# Side-chain recognition between a nanobody and a Laccaria Mug135-like domain

A phenylalanine in a loop of the target, the Mug135-like C-terminal domain-containing protein from Laccaria, offered an aromatic surface beside a helix bearing leucine and isoleucine. A nanobody modelled against this site was edited in successive variants, each compared with the best design so far, called the parent. All structures and changes in binding were computed, and none was checked by experiment.

Target sequence: MEFLFSSRQTGLLQQIRRSQQQIYRLQANFARRRNAASGDGSASPFITVCFINGDDPTAKGLPPLQSVADVDNLSEADAMAYLTGYGFKDVPDDAVTRRGLIKIAIGSFEVLER

Starting nanobody: QVQLAETGGGLVQPGGARTLSCAASESISKVLLMGWYRQAPGKPRELVAEIIFDIILDYGDSLKGRFTISRDNAANTVNLQMNNLAPEDTALYYCNAIILRGEGFDAYWGQGTQVTVSS

Predicted complex (target, then binder):
Amino acid sequence: MEFLFSSRQTGLLQQIRRSQQQIYRLQANFARRRNAASGDGSASPFITVCFINGDDPTAKGLPPLQSVADVDNLSEADAMAYLTGYGFKDVPDDAVTRRGLIKIAIGSFEVLER
Amino acid sequence: QVQLAETGGGLVQPGGARTLSCAASESISKVLLMGWYRQAPGKPRELVAEIIFDIILDYGDSLKGRFTISRDNAANTVNLQMNNLAPEDTALYYCNAIILRGEGFDAYWGQGTQVTVSS
């Protein structure tokens, strides 16, 4: 019954969802760019990069990632939860590569070659 | 060493479209992040779009939804579809790839492909 009600209401809900997704992406990009300027995070702690759905990882019970060392020290379960929240489907089996993906996702990687 | 090869640049009229392609010389499984940047003369390099696997991380703020990044894993390419081009889009467009090497990250840049928008 309700599925036949307003196509205008369905269109407005889709527009609201698209706007929320754009806002989440912009917020995550701001955090990533800020973190990219923070080296390894030891002197200038990384700020939170929220998940693709807008969730704060620490509000979901995950350990905060304020430095490269924090990423390297994640348990496998927490590393997988971070990767899932950032939208990765088929993660590598290698633990070093998984941490590398998390570092990229939070903007905490350094460019070594040009 | 990873080699990146950009194609698809050239002259285009205002309102026109272009697809840029960036081919990587190594398997995509080693390339964690790929993206497009551009640099106009006298301006800083700016992000156009970046993608990790098939997840779009960002588009540059100035693009106004006119550009779309996509990844073709079978071809090891990342493509940039550019629509409704304007003179302010004139720039040297660079492909970038980030690869995990041991505990560090290596970045590679292509030579760039020129896109020139003029009447």

Numbering runs sequentially along each chain and follows no antibody scheme. The nanobody's CDR2 loop covered that phenylalanine, the target's Phe88, while CDR1 and CDR3 met the helix around the target's Ile104. Every swap below was made in the binder.

## L33F and F105G

Leu33 in CDR1 touched the target's Ile104. Phe105 in CDR3 lay against the target's Gly100, Lys103, Ile104 and Phe109, with a backbone hydrogen bond to Leu112. The double swap was predicted to be deleterious and was dropped. No reliable binding pose emerged. Losing the Phe105 ring or crowding position 33 could each have been responsible.

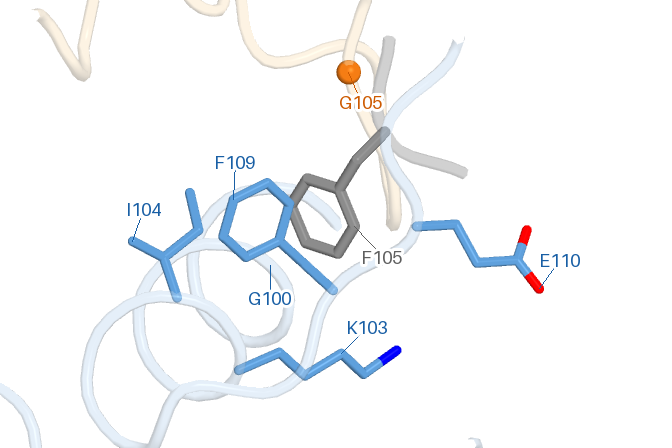
F105G, with the old side chain in gray, the new residue in orange and the target's Gly100, Lys103, Ile104, Phe109 and Glu110 in blue. Only one of the repeated predictions is pictured each time, with dashes for its possible hydrogen bonds; the discussion ignores those that don't recur across predictions.

## G104F

Gly104 in CDR3 only grazed the target's Leu112. Phenylalanine here was predicted to be neutral, so the parent stayed. The ring rested on Leu112, and the binder's Phe105 gained contacts with the target's Glu110 and Val111, but the added contact brought no evident advantage.

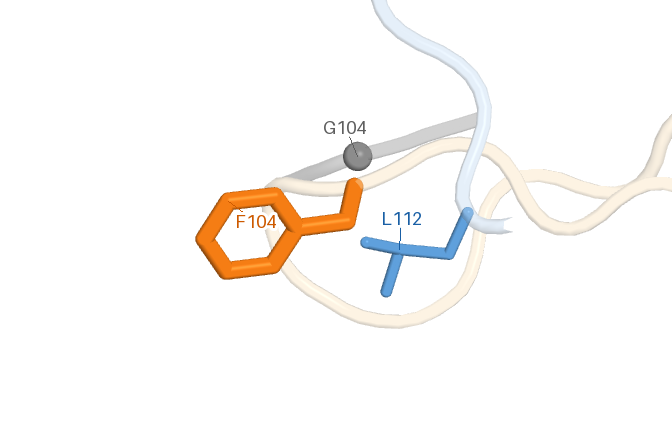
G104F beside the target's Leu112.

## D58E and Y108W

Asp58 in CDR2 hydrogen-bonded to the target's Asn29 and formed a salt bridge with Arg33, whereas Tyr108 in CDR3 had no lasting contact. The variant was a better predicted binder and became the parent. Glu58 kept the salt bridge and still touched Asn29, though without the hydrogen bond, and Trp108 brushed the target's Arg114. The longer acid may have reached Arg33 more comfortably, but neither swap was tested alone.

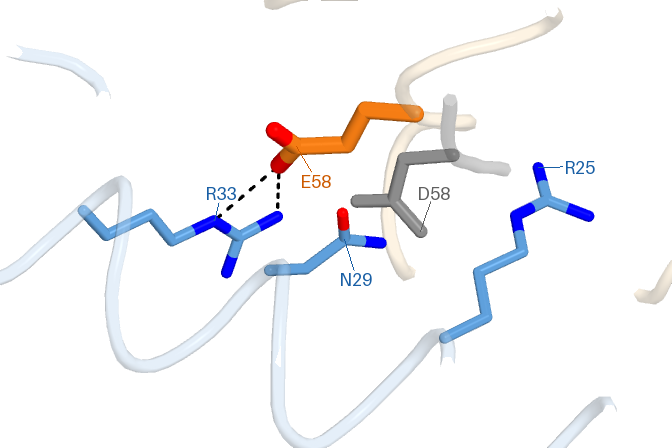
D58E with the target's Arg25, Asn29 and Arg33.

## A107E

Ala107 in CDR3 made light contact with the target's Val111, Leu112 and Glu113. With glutamate there, the model scored the variant far below the parent, and it was discarded. It could not be placed on the target with confidence. A longer, charged side chain probably fitted poorly against this strand, where Glu113 could also repel it.

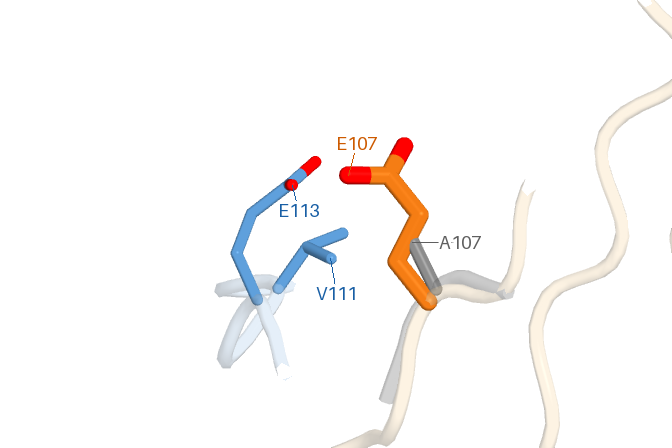
The A107E variant laid onto the parent's pose, near the target's Val111 and Glu113.

## Y59S

Tyr59 in CDR2 just reached the target's Arg25. Serine was predicted to diminish binding sharply, and tyrosine was kept. The variant had no dependable pose. So faint a contact hardly explains the loss, and the ring may instead have supported the nanobody's own structure.

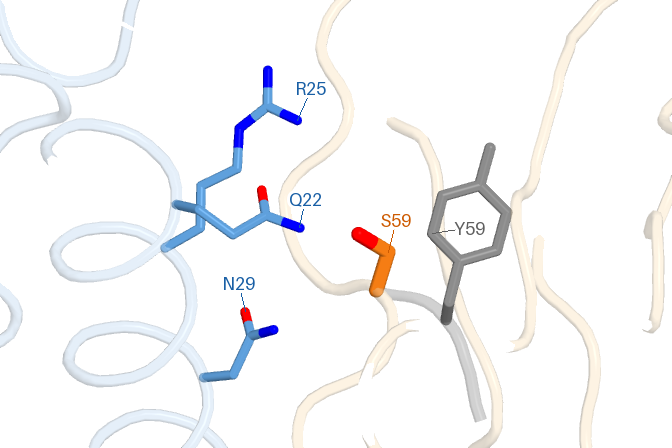
Y59S near the target's Gln22, Arg25 and Asn29.

## I52L

Ile52 in CDR2 sat against the target's Phe88 and Ile104. Its isomer leucine was predicted to boost binding and was carried forward. Leu52 retained both partners and added Leu101 and Ala105, while the binder's Asp54 gained a hydrogen bond to the backbone of the target's Lys89. Moving the branch one carbon outward apparently suited the shape of this hydrophobic patch.

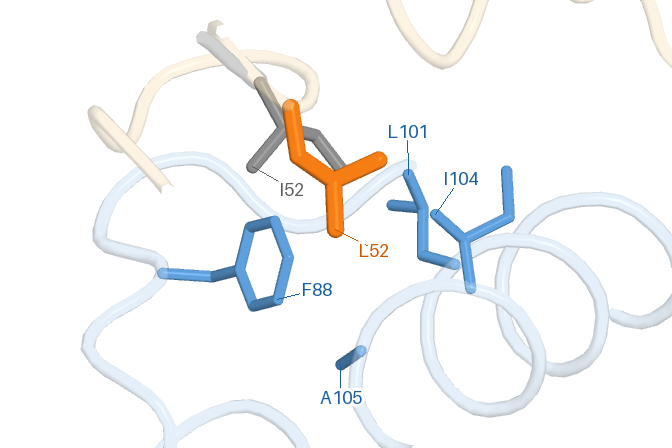
I52L among the target's Phe88, Leu101, Ile104 and Ala105.

## I55V and G104L

Ile55 in CDR2 covered the target's Gly87 and Phe88, and Gly104 in CDR3 had no persistent partner in this parent. The pair of swaps scored above the parent in the prediction and was adopted. Val55 held the same contacts with a smaller side chain, Leu104 met the target's Leu112, and the binder's Phe105 picked up Val111. Phenylalanine at position 104 had also reached Leu112 without predicted benefit, so that contact alone is a doubtful explanation, and the credit cannot be divided.

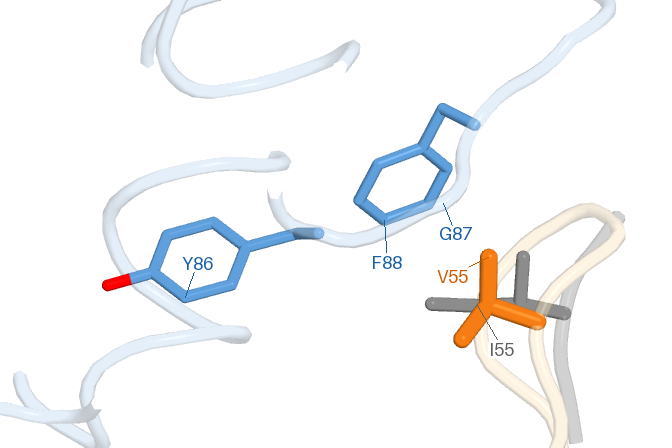
I55V beside the target's Tyr86, Gly87 and Phe88.

## L52V and D54N

In CDR2, Leu52 touched the target's Phe88, Leu101, Ile104 and Ala105. Asp54 hydrogen-bonded to the backbone of Lys89 and Asp90, close to the latter's negative charge. Together the swaps left predicted binding about the same, and neither was kept. Val52 lost Leu101 and Ala105, while Asn54 removed the like-charge pairing and bonded to the backbone of Gly87 and Lys89. Poorer hydrophobic contact may have offset better electrostatics.

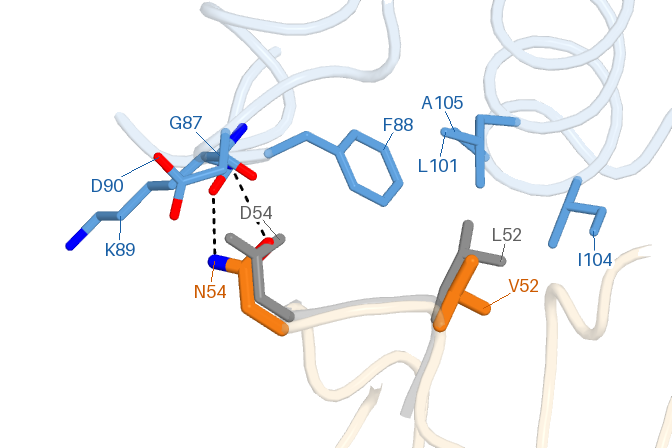
L52V and D54N with the target's Gly87 to Asp90, Leu101, Ile104 and Ala105.

## I28S

Ile28 in CDR1 made no regular contact with the target. Serine made the nanobody more likely to bind, by the model, and this variant became the parent. Ser28 also stayed clear of the target, so the contacts do not explain the gain. An indirect effect on the loop's shape is possible.

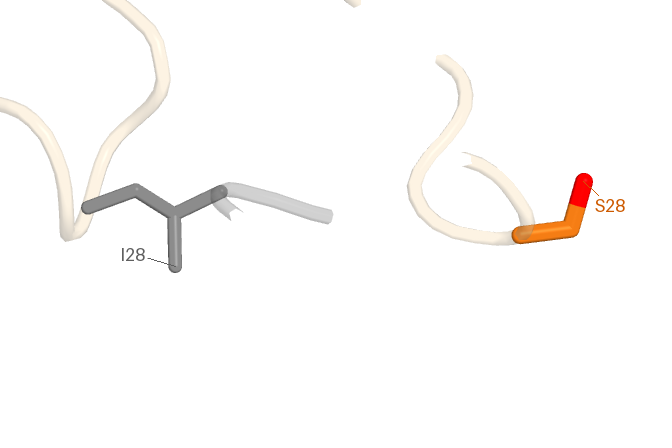
I28S, with the old binder laid onto the new pose and no target residue near enough to draw.

## F53Y

Phe53 in CDR2 nestled against the target's Phe88, Pro92 and Leu101. The tyrosine variant scored level with the parent in the model and was set aside. Tyr53 had the same partners, suggesting that the ring did the work and the hydroxyl was merely tolerated.

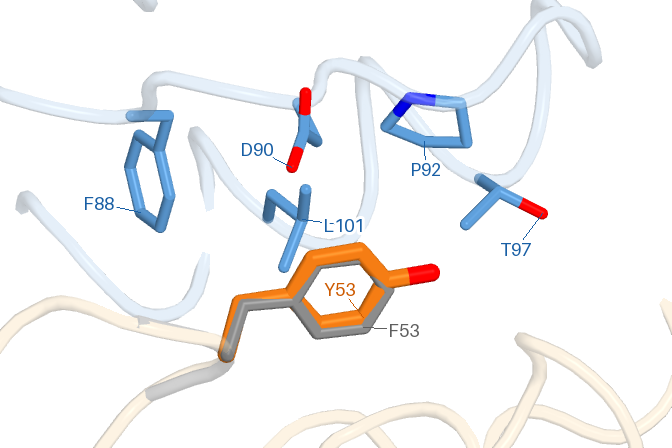
F53Y with the target's Phe88, Asp90, Pro92, Thr97 and Leu101.

## L100W

Leu100 in CDR3 leaned on the target's Val96 and Thr97. Tryptophan gave a poorer predicted binder, so leucine remained. The indole reached only those same residues, although the binder's Phe53 and Phe105 gained contacts elsewhere. Its bulk may have been awkward on this part of the helix, but the contacts show no clear cause.

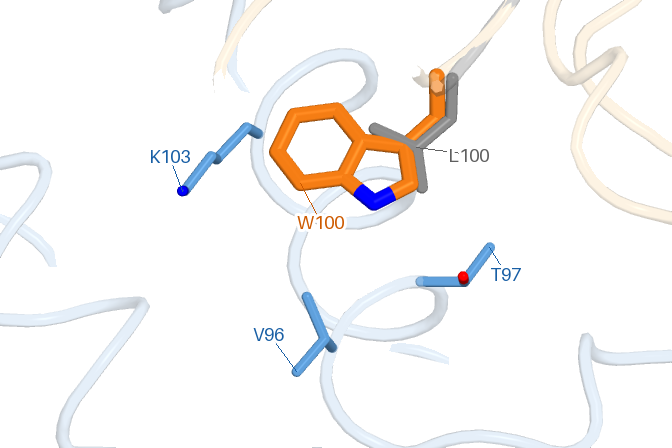
L100W near the target's Val96, Thr97 and Lys103.

## L57D

Leu57 in CDR2 touched the target's Arg32 and hydrogen-bonded through its backbone to Asn29. Aspartate was predicted to be neutral and was not retained. Asp57 traded those contacts for a salt bridge with the target's Arg25. The binder's Ile56 moved against Arg32, Phe88 and Ala105, while Asp54 lost its bond to Lys89. The loop seems to have found a different, comparable arrangement.

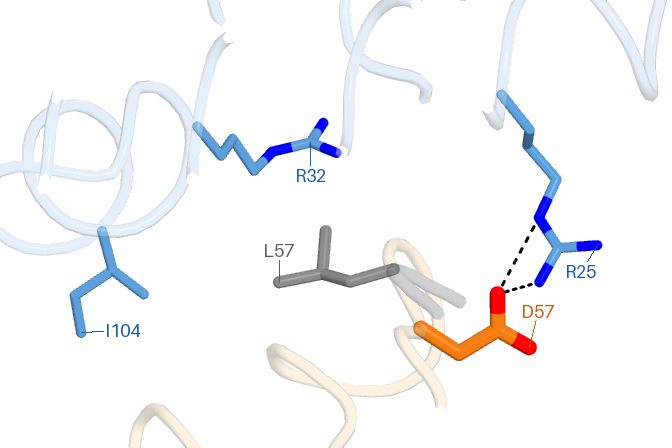
L57D with the target's Arg25, Arg32 and Ile104.

## I56V

In the parent, Ile56 of CDR2 only skimmed the target's Arg25. Shortening it to valine made no appreciable difference to predicted binding, and the parent stood. Val56 was equally peripheral, so the missing carbon probably had little to contribute.

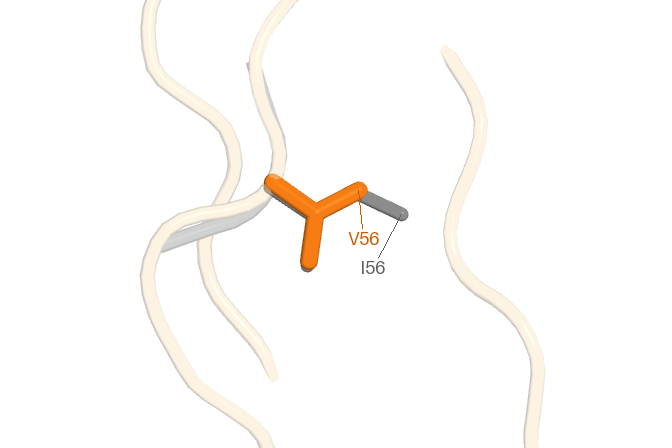
I56V, with no target residue close enough to be drawn.

## L32M

Leu32 in CDR1 lay along the target's Gly100, Leu101 and Ile104. With methionine the nanobody was about as likely to bind, by the model, and leucine was kept. Met32 also reached Thr97, but the binder's Phe53 lost the target's Pro92 and Phe105 lost Lys103. Either flexible or branched hydrophobic chains could apparently cover this stretch of helix.

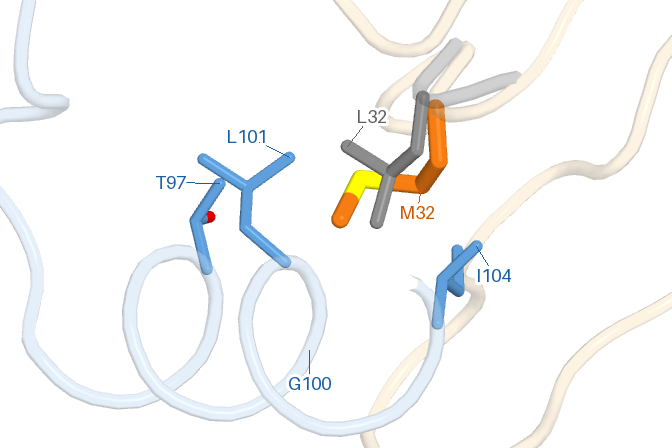
L32M against the target's Thr97, Gly100, Leu101 and Ile104.

## E58K and G102Y

Glu58 in CDR2 touched the target's Asn29 and paired with Arg33, while Gly102 in CDR3 lightly contacted Val96. These swaps were predicted to diminish binding and were not carried forward. Lys58 still met Asn29 but put a positive charge beside Arg33, and Tyr102 found no stable partner. Replacing attraction with repulsion is the likelier cause, although the loss of a flexible glycine may have contributed.

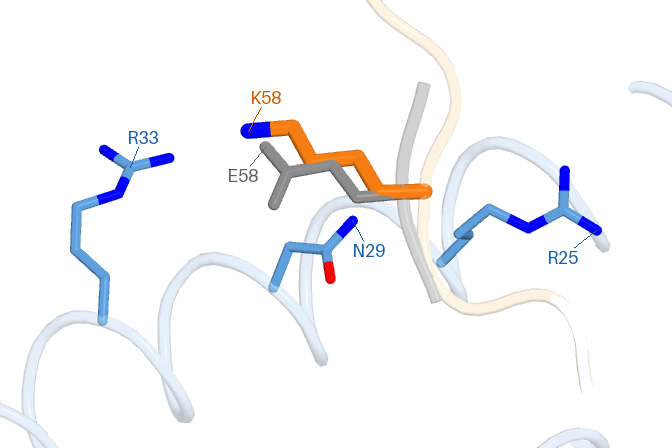
E58K near the target's Arg25, Asn29 and Arg33.

## L57F

Leu57 in CDR2 still had its contact with the target's Arg32 and its backbone bond to Asn29. Phenylalanine scored below the parent in the model and was rejected. The ring touched Arg32, Ile104 and Ala105, but the bond to Asn29 disappeared. Aspartate had lost that bond too without predicted harm, so the ring may have disturbed the loop while offering no compensating salt bridge.

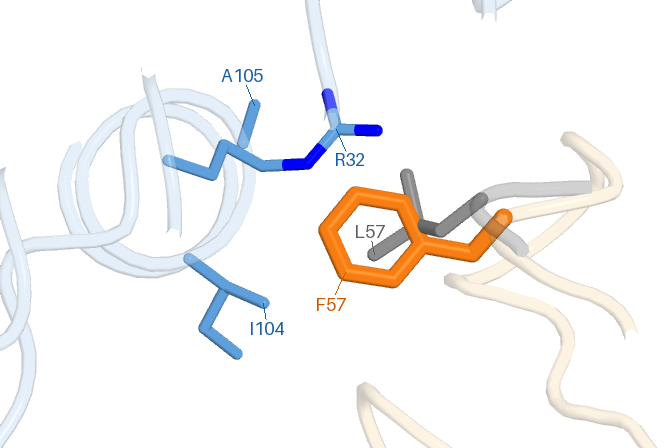
L57F with the target's Arg32, Ile104 and Ala105.

## The resulting nanobody

The best design was the parent established by I28S, which also carried I52L, I55V, D58E, G104L and Y108W. It was a far better predicted binder than the starting nanobody, and its interface was modelled with confidence.

Final sequence: QVQLAETGGGLVQPGGARTLSCAASESSSKVLLMGWYRQAPGKPRELVAEILFDVILEYGDSLKGRFTISRDNAANTVNLQMNNLAPEDTALYYCNAIILRGELFDAWWGQGTQVTVSS

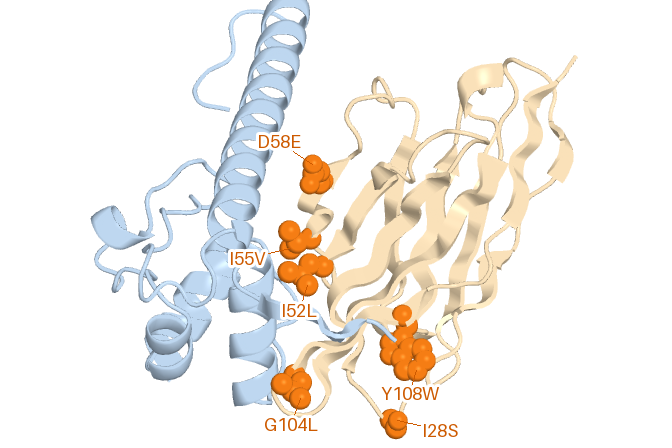
The final complex, with the target in pale blue, the binder in pale orange and the side chains changed from the start as orange spheres.

## What the predictions favor

The predictions favored hydrophobic cover over the target's Phe88, Leu101 and Ile104. In the binder, this meant leucine at 52, an aromatic ring at 53, leucine or methionine at 32, leucine at 33 and a compact aliphatic residue at 55. Phe105 bridged the target's helix and strand, and is best preserved along with Leu33.

Polar contacts framed this core. An acid at binder position 58 suited the target's Arg33, and in the final model the binder's Lys30 and Asp106 paired with the target's Asp94 and Arg114. A small Ala107 lay where CDR3 bonded backbone to backbone with the target's Leu112 and Arg114.

The predictions also favored keeping Tyr59 and choosing serine at 28, for reasons the contacts left open. They argued against glutamate at 107, tryptophan at 100, phenylalanine at 57 and, less certainly, a positive charge at 58. Larger side chains and extra contacts did not by themselves improve predicted binding.